Side-chain edits in an antibody against an archaeal ABM domain protein

A tyrosine projects from one helix of the target, an ABM domain-containing protein from a Candidatus Bathyarchaeota archaeon. The site around it mixes aromatic and charged side chains across helices, strands and loops. The binder is an antibody Fv. All structures and binding changes here are computed, not measured.

Target: MFIVVYHYKVPPEKAREYVLLERRAMEICLEHGCLGIELYRDAEDPSHWMEIERFRDEEHYLKVREAVEGDERMKRLYEEFANLIDVERCEAEKRIYLRML

Starting design: VH: DVQLQESGPSLVKPSQTLSLTCSVTGDSVTSNEQSWIRKFPGNRLEYMGYVDLYGMRHYNPSLKSRISITRDTSKNQYYLDLNSVTTEDTATYYCANNRVHYWGQGTLVTVSA VL: DIVLTQSPATLSVTPGNSVSLSCRASQSVLKLLHWYQQKSHESPRLLIKAGKTLESGIPSRFSGSGSGTDFTLSINSVETEDFGMYFCQQDSGSHYTFGGGTKLEIK

Predicted starting complex, target first:
């Protein structure tokens, strides 16, 4: 099990729109073989989010990432995400974890 | 098909903001992850940061207090601002796709009084 | 930061011979290590992605191996067009880093 964890900020007033876009993106990622995507918001800071993406291994992650990035439906979604997020200049951090148990 | 080209000043004074433009042709700036990389004298490369496909910024921690990467989708450009520069910021600056299919030609920026 | 240490710093080779370039990471980067070539007066170009995958249009004399902390770029039968700088880069950590480079030169 190989997971990619993102920590990032989304303004609370944009949370509903962001979730709708994420739901559409998640469906496409699952179609390409992603094992699961979970989206969480910090219980105390409503602007802080954590996203967990699950894969079998590194090779699977790289294959799914390439397939998703080439999907025409995702290209349109990237424009919608950018229109929502770019003006906010939100920062993100990415970290990869391996399952130990 | 995709081309990137850096533009901006070649000389910046210490304490000023270094501002560069990357012009993208052959694809949309929202279709790729857009990054800035610099090469110091002596051939050391530093990954400065990138904007991912969702519009989120990922900055080098050593630059996080001084760096800003922005985009203008109507001009198909993205930008680097590096605040409070010193002579140690003298480098060749490249814009690139995050998966590095294409790099710009690079632009030398000298920071000197 | 994940430090990538490339060795040797300079490698002199006669065309036709084979060489290996080393990249060692200060902590595991799994297979998320990439190799770039930069010739004189050119921008860097990607050779090998994810430790071993040859990029489209790159000659088959180039190959990559390794995982975790130890990675090798091999050039079978070096050609005169192969001389230049070689860099490794990782995208496993929270922030991406490059190695210091290996200069491949004639003789």
């Amino acid at each position: 099990m190989f997971i990619v964890v993102y920590h990032y900020k989304v303004p609370p007033e944009k949370a509903r729109e962001y979730v709708l876009l994420e739901r559409r993106a998640m469906e496409i990622c699952l179609e390409h073989g992603c094992l699961g995507i979970e989206l969480y918001r910090d219980a105390e800071d409503p602007s802080h989010w954590m996203e967990i993406e699950r894969f079998r291994d590194e090779e699977h992650y790289l294959k799914v990432r390439e397939a998703v990035e080439g999907d025409e439906r995702m290209k349109r979604l990237y424009e919608e995400f950018a229109n929502l997020i770019d003006v906010e200049r939100c920062e993100a951090e990415k970290r990869i974890y391996l399952r130990m148990l | 098909d995709v081309q990137l080209q850096e533009s901006g000043p070649s000389l910046v004074k210490p304490s000023q903001t270094l501002s560069l433009t990357c012009s993208v042709t052959g694809d949309s700036v929202t279709s790729n992850e857009q990054s800035w990389i610099r090469k110091f004298p002596g051939n050391r490369l530093e990954y400065m940061g990138y904007v991912d496909l969702y519009g989120m910024r990922h900055y080098n921690p050593s630059l996080k207090s001084r760096i800003s990467i922005t985009r203008d989708t109507s001009k198909n450009q993205y930008y680097l601002d590096l605040n409070s520069v010193t002579t140690e910021d003298t480098a060749t600056y490249y814009c690139a796709n995050n998966r590095v299919h294409y790099w710009g030609q690079g632009t030398l920026v000298t920071v000197s009084a | 930061d994940i430090v990538l240490t490339q060795s040797p710093a300079t490698l002199s080779v006669t065309p036709g011979n084979s060489v290996s370039l080393s990249c060692r990471a200060s902590q595991s980067v799994l297979k998320l290590l990439h190799w770039y070539q930069q010739k004189s007066h050119e921008s860097p170009r990607l050779l090998i992605k994810a430790g071993k995958t040859l990029e489209s249009g790159i000659p088959s004399r180039f190959s990559g191996s390794g995982s975790g902390t130890d990675f090798t770029l091999s050039i079978n039968s070096v050609e005169t067009e192969d001389f230049g700088m070689y860099f490794c880069q990782q995208d496993s950590g929270s922030h991406y880093t490059f190695g210091g480079g290996t200069k491949l030169e004639i003789k």

H: and L: mark the binder's heavy and light chains, each numbered sequentially; unprefixed residues belong to the target. Each trial edits the baseline, the best design so far.

Trial 1. Assuming the binder acquires L:S94D, the complex is predicted to be about as stable as before. Serine and aspartate alike only graze Lys94 and Arg95 from CDR-L3, so the added negative charge forms no salt bridge.

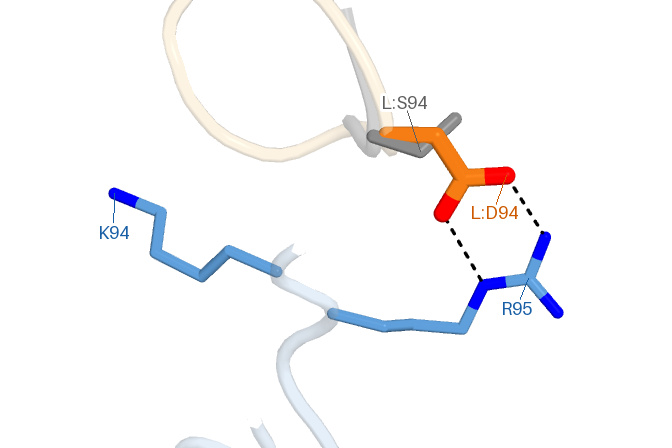
L:S94D near Lys94 and Arg95, with the old side chain gray, the new one orange and target residues blue. Here and below, any dashes link polar atoms that lie close in one sampled model; the text follows the consensus of the predictions, so the two can differ.

Trial 2. H:M56I, L:V29M and L:S92Y together produce far looser predicted binding. H:Met56 in CDR-H2 rests against Tyr8, Tyr18, Ile85, Cys90 and Ala92, whereas the light-chain positions are peripheral. Disturbing that hydrophobic pocket is a plausible cause, but the variant cannot be placed reliably and no edit is isolated.

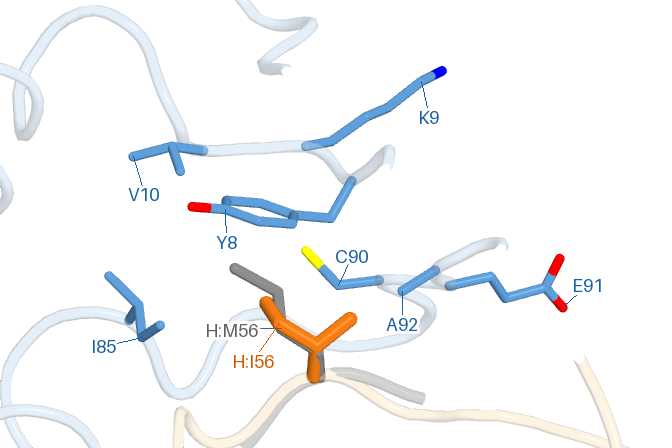
H:M56I among Tyr8, Ile85, Cys90 and Ala92.

Trial 3. With H:T30E and H:G55E, predicted affinity falls far below the baseline. H:Thr30 in CDR-H1 lies against Glu79, and H:Gly55 skirts Asp86. New glutamates could be repelled at either place, though the uncertain pose leaves this an inference.

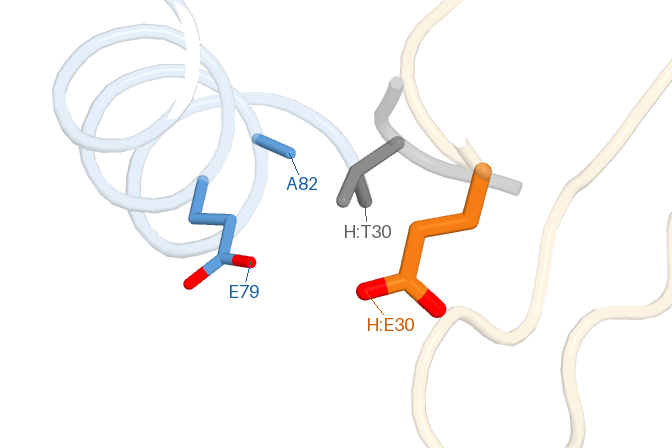
H:T30E near Glu79 and Ala82, with the variant laid onto the baseline pose.

Trial 4. Here H:Y54K is examined, and predicted binding is greatly enhanced. Lysine preserves the tyrosine's packing on Tyr78 and Phe81, while adding salt bridges to Glu22 and Glu51 and a hydrogen bond to Tyr18. Its hydrocarbon stem and charged tip apparently suit an aromatic wall with acids beyond. This variant becomes the baseline.

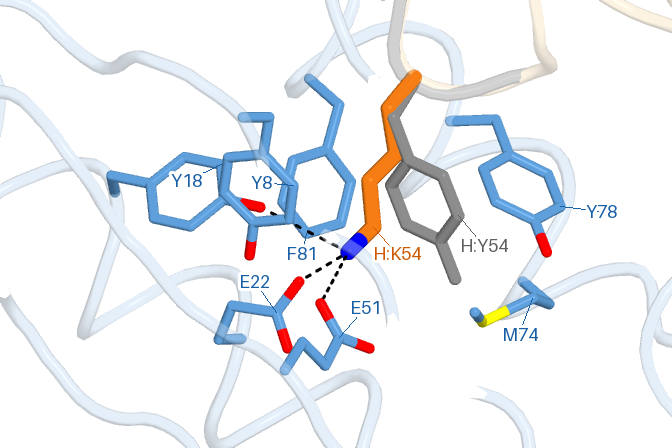
H:Y54K among Tyr18, Glu22, Glu51, Tyr78 and Phe81.

Trial 5. Given H:L53T, H:K54Y and L:G93A, the complex is expected to be less stable. Tyrosine gives up the lysine's polar bonds, probably the main cost. The shorter H:Thr53 also loses Glu69 while keeping Tyr78, and L:Ala93 remains marginal. New contacts from L:Ser94 to Glu93 and Lys94 do not compensate.

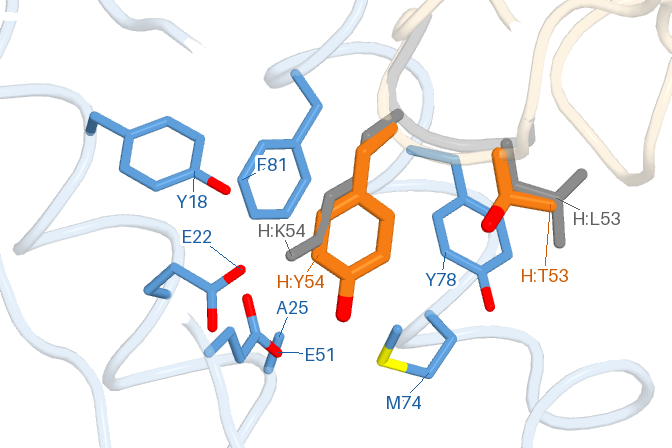
H:K54Y and H:L53T near Glu22, Glu51, Tyr78 and Phe81.

Trial 6. L:K31S produces roughly equivalent predicted binding. This CDR-L1 position keeps its backbone hydrogen bond to Glu58, and a serine hydrogen bond replaces the lysine's packing there. Positive charge seems unnecessary, and the baseline stands.

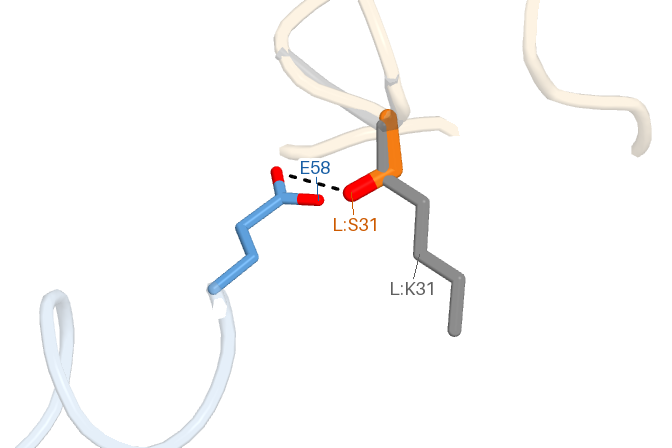
L:K31S beside Glu58.

Trial 7. Under H:Y50E and H:Y59T, modelled affinity is diminished. Position H:50 loses its faint contact with Lys94, and threonine scarcely reaches Glu91, against which H:Tyr59 lay. H:Arg57 also switches its salt bridge from Asp86 to Glu91. Either lost ring could be responsible.

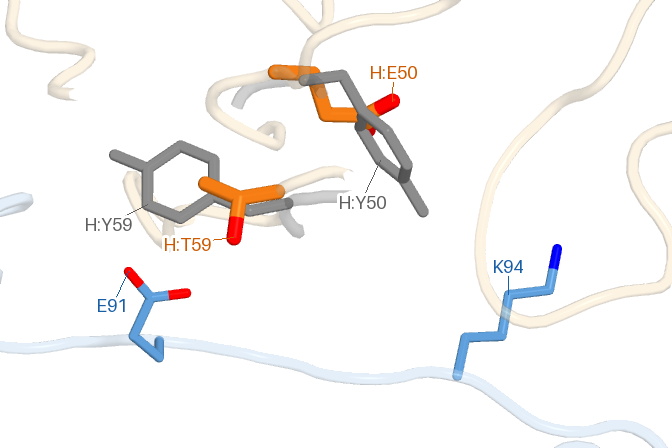
H:Y59T and H:Y50E near Glu91 and Lys94.

Trial 8. The edit is H:R57H, and predicted binding weakens. The backbone still pairs with Cys90 and Ala92, but histidine loses arginine's salt bridge and hydrogen bond to Asp86. Its ring lies against Arg89, Cys90 and Glu91 without a replacement polar bond, which may explain the decline.

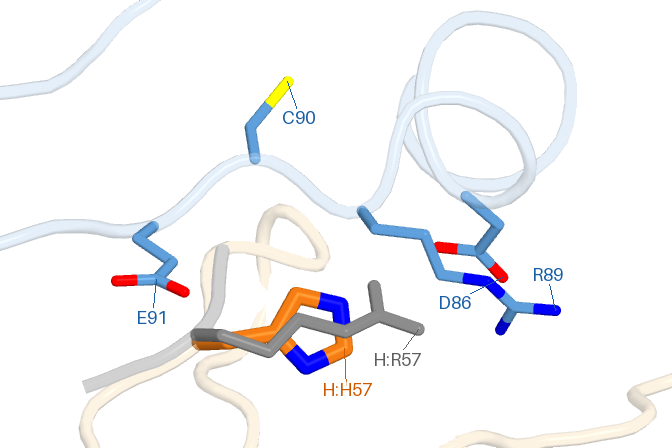
H:R57H near Asp86, Arg89, Cys90 and Glu91.

Trial 9. If the binder takes H:L53F, L:L32I and L:S94N, predicted stability is about unchanged. H:Phe53 keeps Glu69 and Tyr78, L:Ile32 adds Glu59 to its Glu58 and Leu62 contacts, and L:Asn94 bonds to the Ile96 backbone. Meanwhile H:His58 loses its hydrogen bond to Ala92, and L:Leu30 leaves Phe2 and Leu98. Gains and losses may cancel.

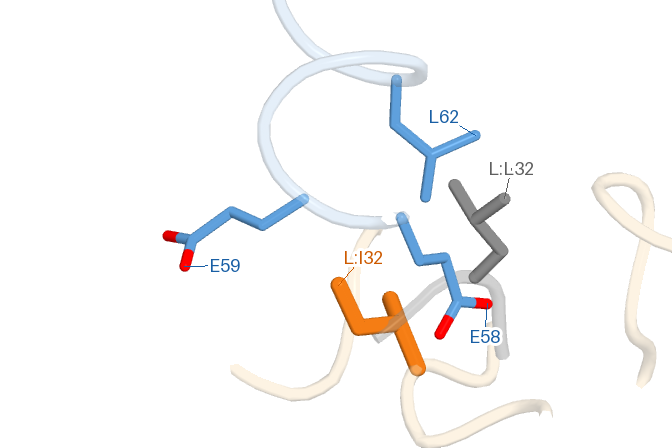
L:L32I near Glu58, Glu59 and Leu62, with the baseline binder laid onto the new pose.

Trial 10. L:L30V with L:S92P yields much the same predicted binding. Valine gives up leucine's packing on Phe2 and Leu98, while proline, like serine, only brushes Ile96. This hydrophobic patch appears to contribute little.

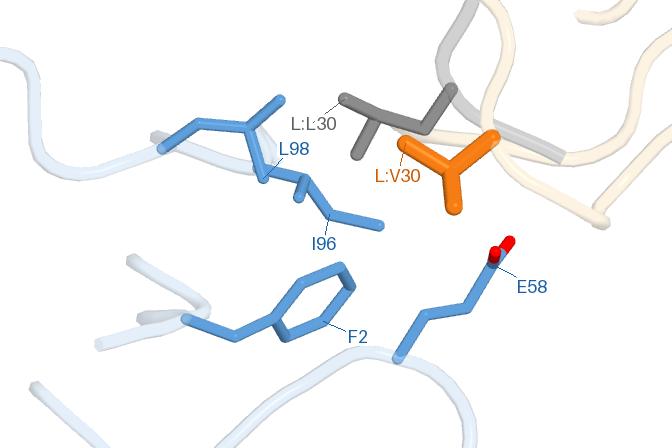
L:L30V near Phe2, Glu58, Ile96 and Leu98.

Trial 11. With H:L53Q and H:R57T, predicted affinity improves. Glutamine hydrogen-bonds to Glu69 while still leaning on Tyr78. Threonine keeps the backbone pairing and, unlike the histidine of trial 8, replaces the lost Asp86 bonds with a hydrogen bond to the Cys90 backbone. Either edit may supply the gain, and both enter the baseline.

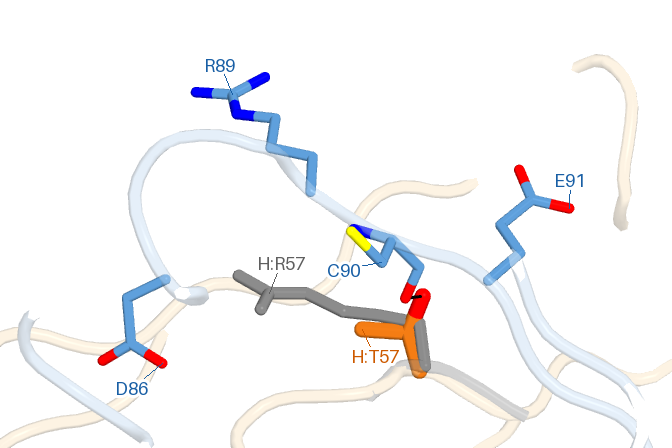
H:R57T near Asp86, Arg89, Cys90 and Glu91.

Trial 12. H:K54Y is examined alone, and modelled binding is diminished. Packing on Tyr78 and Phe81 survives, but the bonds to Tyr18, Glu22 and Glu51 disappear. Mirroring trial 4, this points to the charged tip as lysine's advantage.

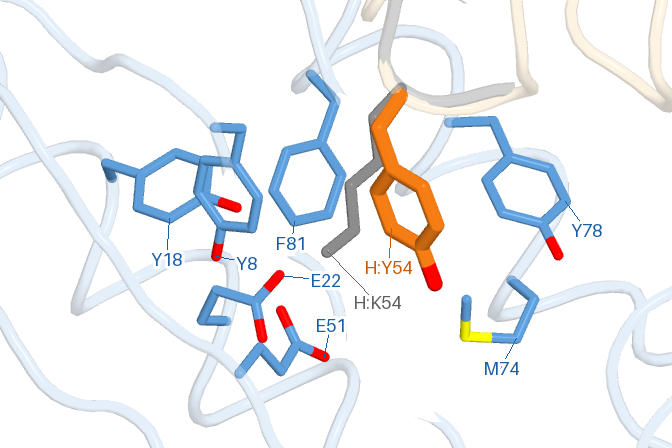
H:K54Y among Tyr18, Glu22, Glu51, Tyr78 and Phe81.

Trial 13. Assuming H:Q53V and H:G55K, the predicted complex is far less stable. Valine cannot hydrogen-bond to Glu69. The new lysine meets Phe81, Ala82 and Ile85, while H:Lys54 leaves Tyr78 and H:Thr57 loses its side-chain bond to Cys90. Bulk in place of glycine may displace the loop, which would also fit trial 3, though neither trial isolates it.

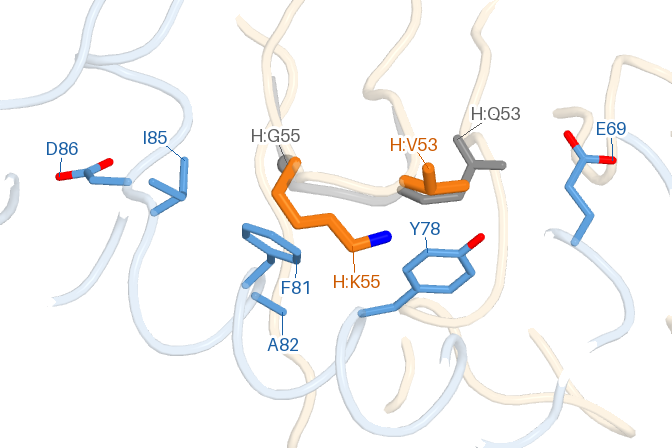
H:G55K and H:Q53V near Glu69, Tyr78, Phe81, Ala82 and Ile85.

Trial 14. H:M56I alone produces far looser predicted binding. Isoleucine keeps Tyr8, Cys90 and Ala92 and touches Glu91, but loses Tyr18 and Ile85. Neighbouring H:His58 also loses its hydrogen bond to Ala92. A short, branched side chain seems unable to span the pocket, and could account for trial 2.

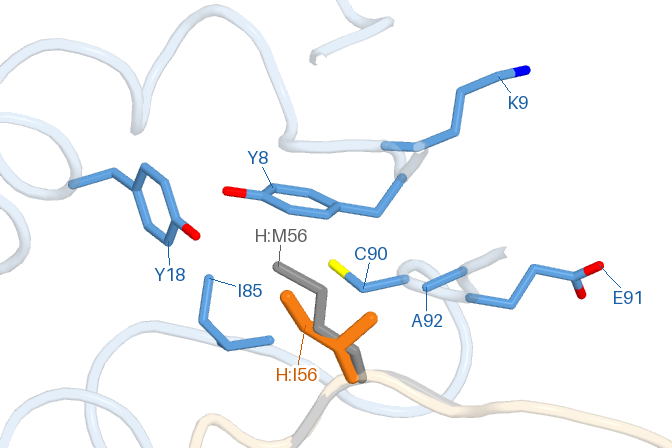
H:M56I among Tyr8, Tyr18, Ile85, Cys90 and Ala92.

Trial 15. For H:M56F, L:K31S and L:S92I, computed affinity rises above the baseline. Phenylalanine reaches all of methionine's partners, perhaps filling the pocket more fully. L:Ser31 bonds to Glu58 as in trial 6, where it was neutral. L:Ile92 only grazes Lys94 and Ile96, although L:Ser94 gains a bond to the Lys94 backbone. The ring is a likely but unproven contributor, and all three edits carry forward.

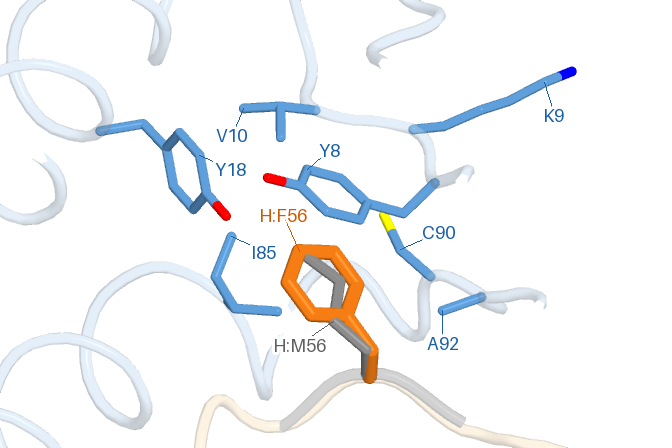
H:M56F among Tyr8, Tyr18, Ile85, Cys90 and Ala92.

Trial 16. Here the edit is H:F56I, and predicted binding is greatly reduced. Again Tyr18, Ile85 and the H:His58 hydrogen bond are lost, and framework residue H:Arg71 loses its salt bridge to Asp86. Hydrophobicity alone appears insufficient without reach.

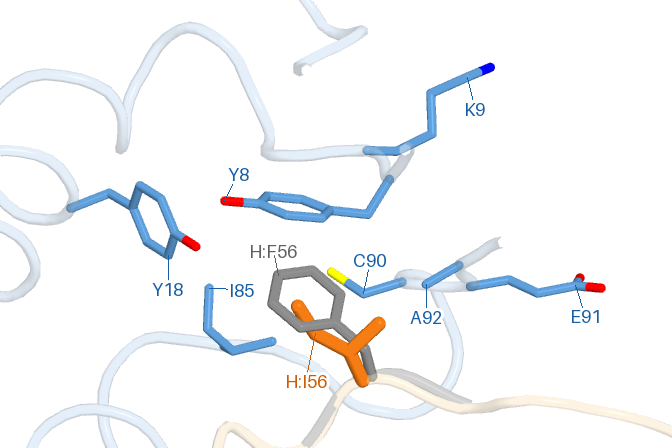
H:F56I among Tyr8, Tyr18, Ile85, Cys90 and Ala92.

Trial 17. With H:F56L and H:R99K, the complex is expected to be less stable. Leucine, like isoleucine, misses Tyr18 and Ile85, and the H:His58 hydrogen bond goes too. In CDR-H3, lysine keeps the Glu69 salt bridge but loses arginine's packing on Arg65 and Glu69. An underfilled pocket fits the earlier trials, though both edits may contribute.

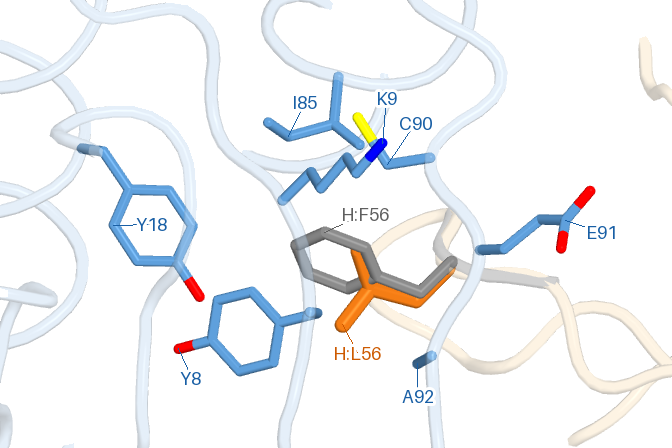
H:F56L among Tyr8, Tyr18, Ile85, Cys90 and Ala92.

Trial 18. H:S31T, L:L30N and L:S31G produce far looser modelled binding. H:Thr31 loses a faint contact with Lys75, L:Asn30 leaves Phe2 and Leu98, and L:Gly31 forfeits the hydrogen bonds to Glu58. Because trial 10 tolerated losing the hydrophobic patch, suspicion falls on glycine, whose flexibility may loosen CDR-L1. The edits are not separated, however.

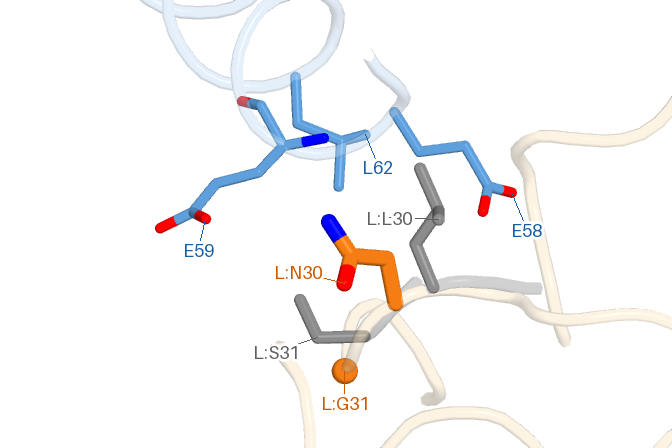
L:L30N and L:S31G near Glu58, Glu59 and Leu62, with the baseline binder laid onto the new pose.

The best design is that of trial 15, carrying H:L53Q, H:Y54K, H:M56F, H:R57T, L:K31S and L:S92I. It has a confidently modelled interface and is predicted to bind far better than the starting design.

Final design: VH: DVQLQESGPSLVKPSQTLSLTCSVTGDSVTSNEQSWIRKFPGNRLEYMGYVDQKGFTHYNPSLKSRISITRDTSKNQYYLDLNSVTTEDTATYYCANNRVHYWGQGTLVTVSA VL: DIVLTQSPATLSVTPGNSVSLSCRASQSVLSLLHWYQQKSHESPRLLIKAGKTLESGIPSRFSGSGSGTDFTLSINSVETEDFGMYFCQQDIGSHYTFGGGTKLEIK

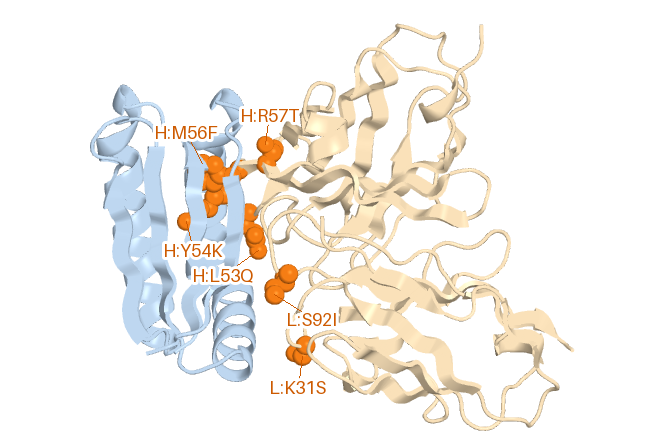
The final complex, with the target pale blue, the binder pale orange and side chains that differ from the start as orange spheres.

The predictions favor an interface carried by CDR-H2. The clearest preferences are lysine at H:54, passing Tyr78 and Phe81 to meet Glu22 and Glu51, and phenylalanine or methionine at H:56, reaching Tyr18 and Ile85. Evidence from combined edits favors glutamine at H:53 for Glu69, glycine at H:55, and threonine at H:57, where the backbone pairs with Cys90 and Ala92. It also supports keeping H:Tyr59 against Glu91 and a Glu58 hydrogen bond from L:31, while L:92 and L:94 tolerate some variation.

The predictions argue against tyrosine at H:54, isoleucine at H:56 and histidine at H:57. Less firmly, they advise avoiding leucine at H:56, large side chains at H:55, glutamate at H:30 and glycine at L:31.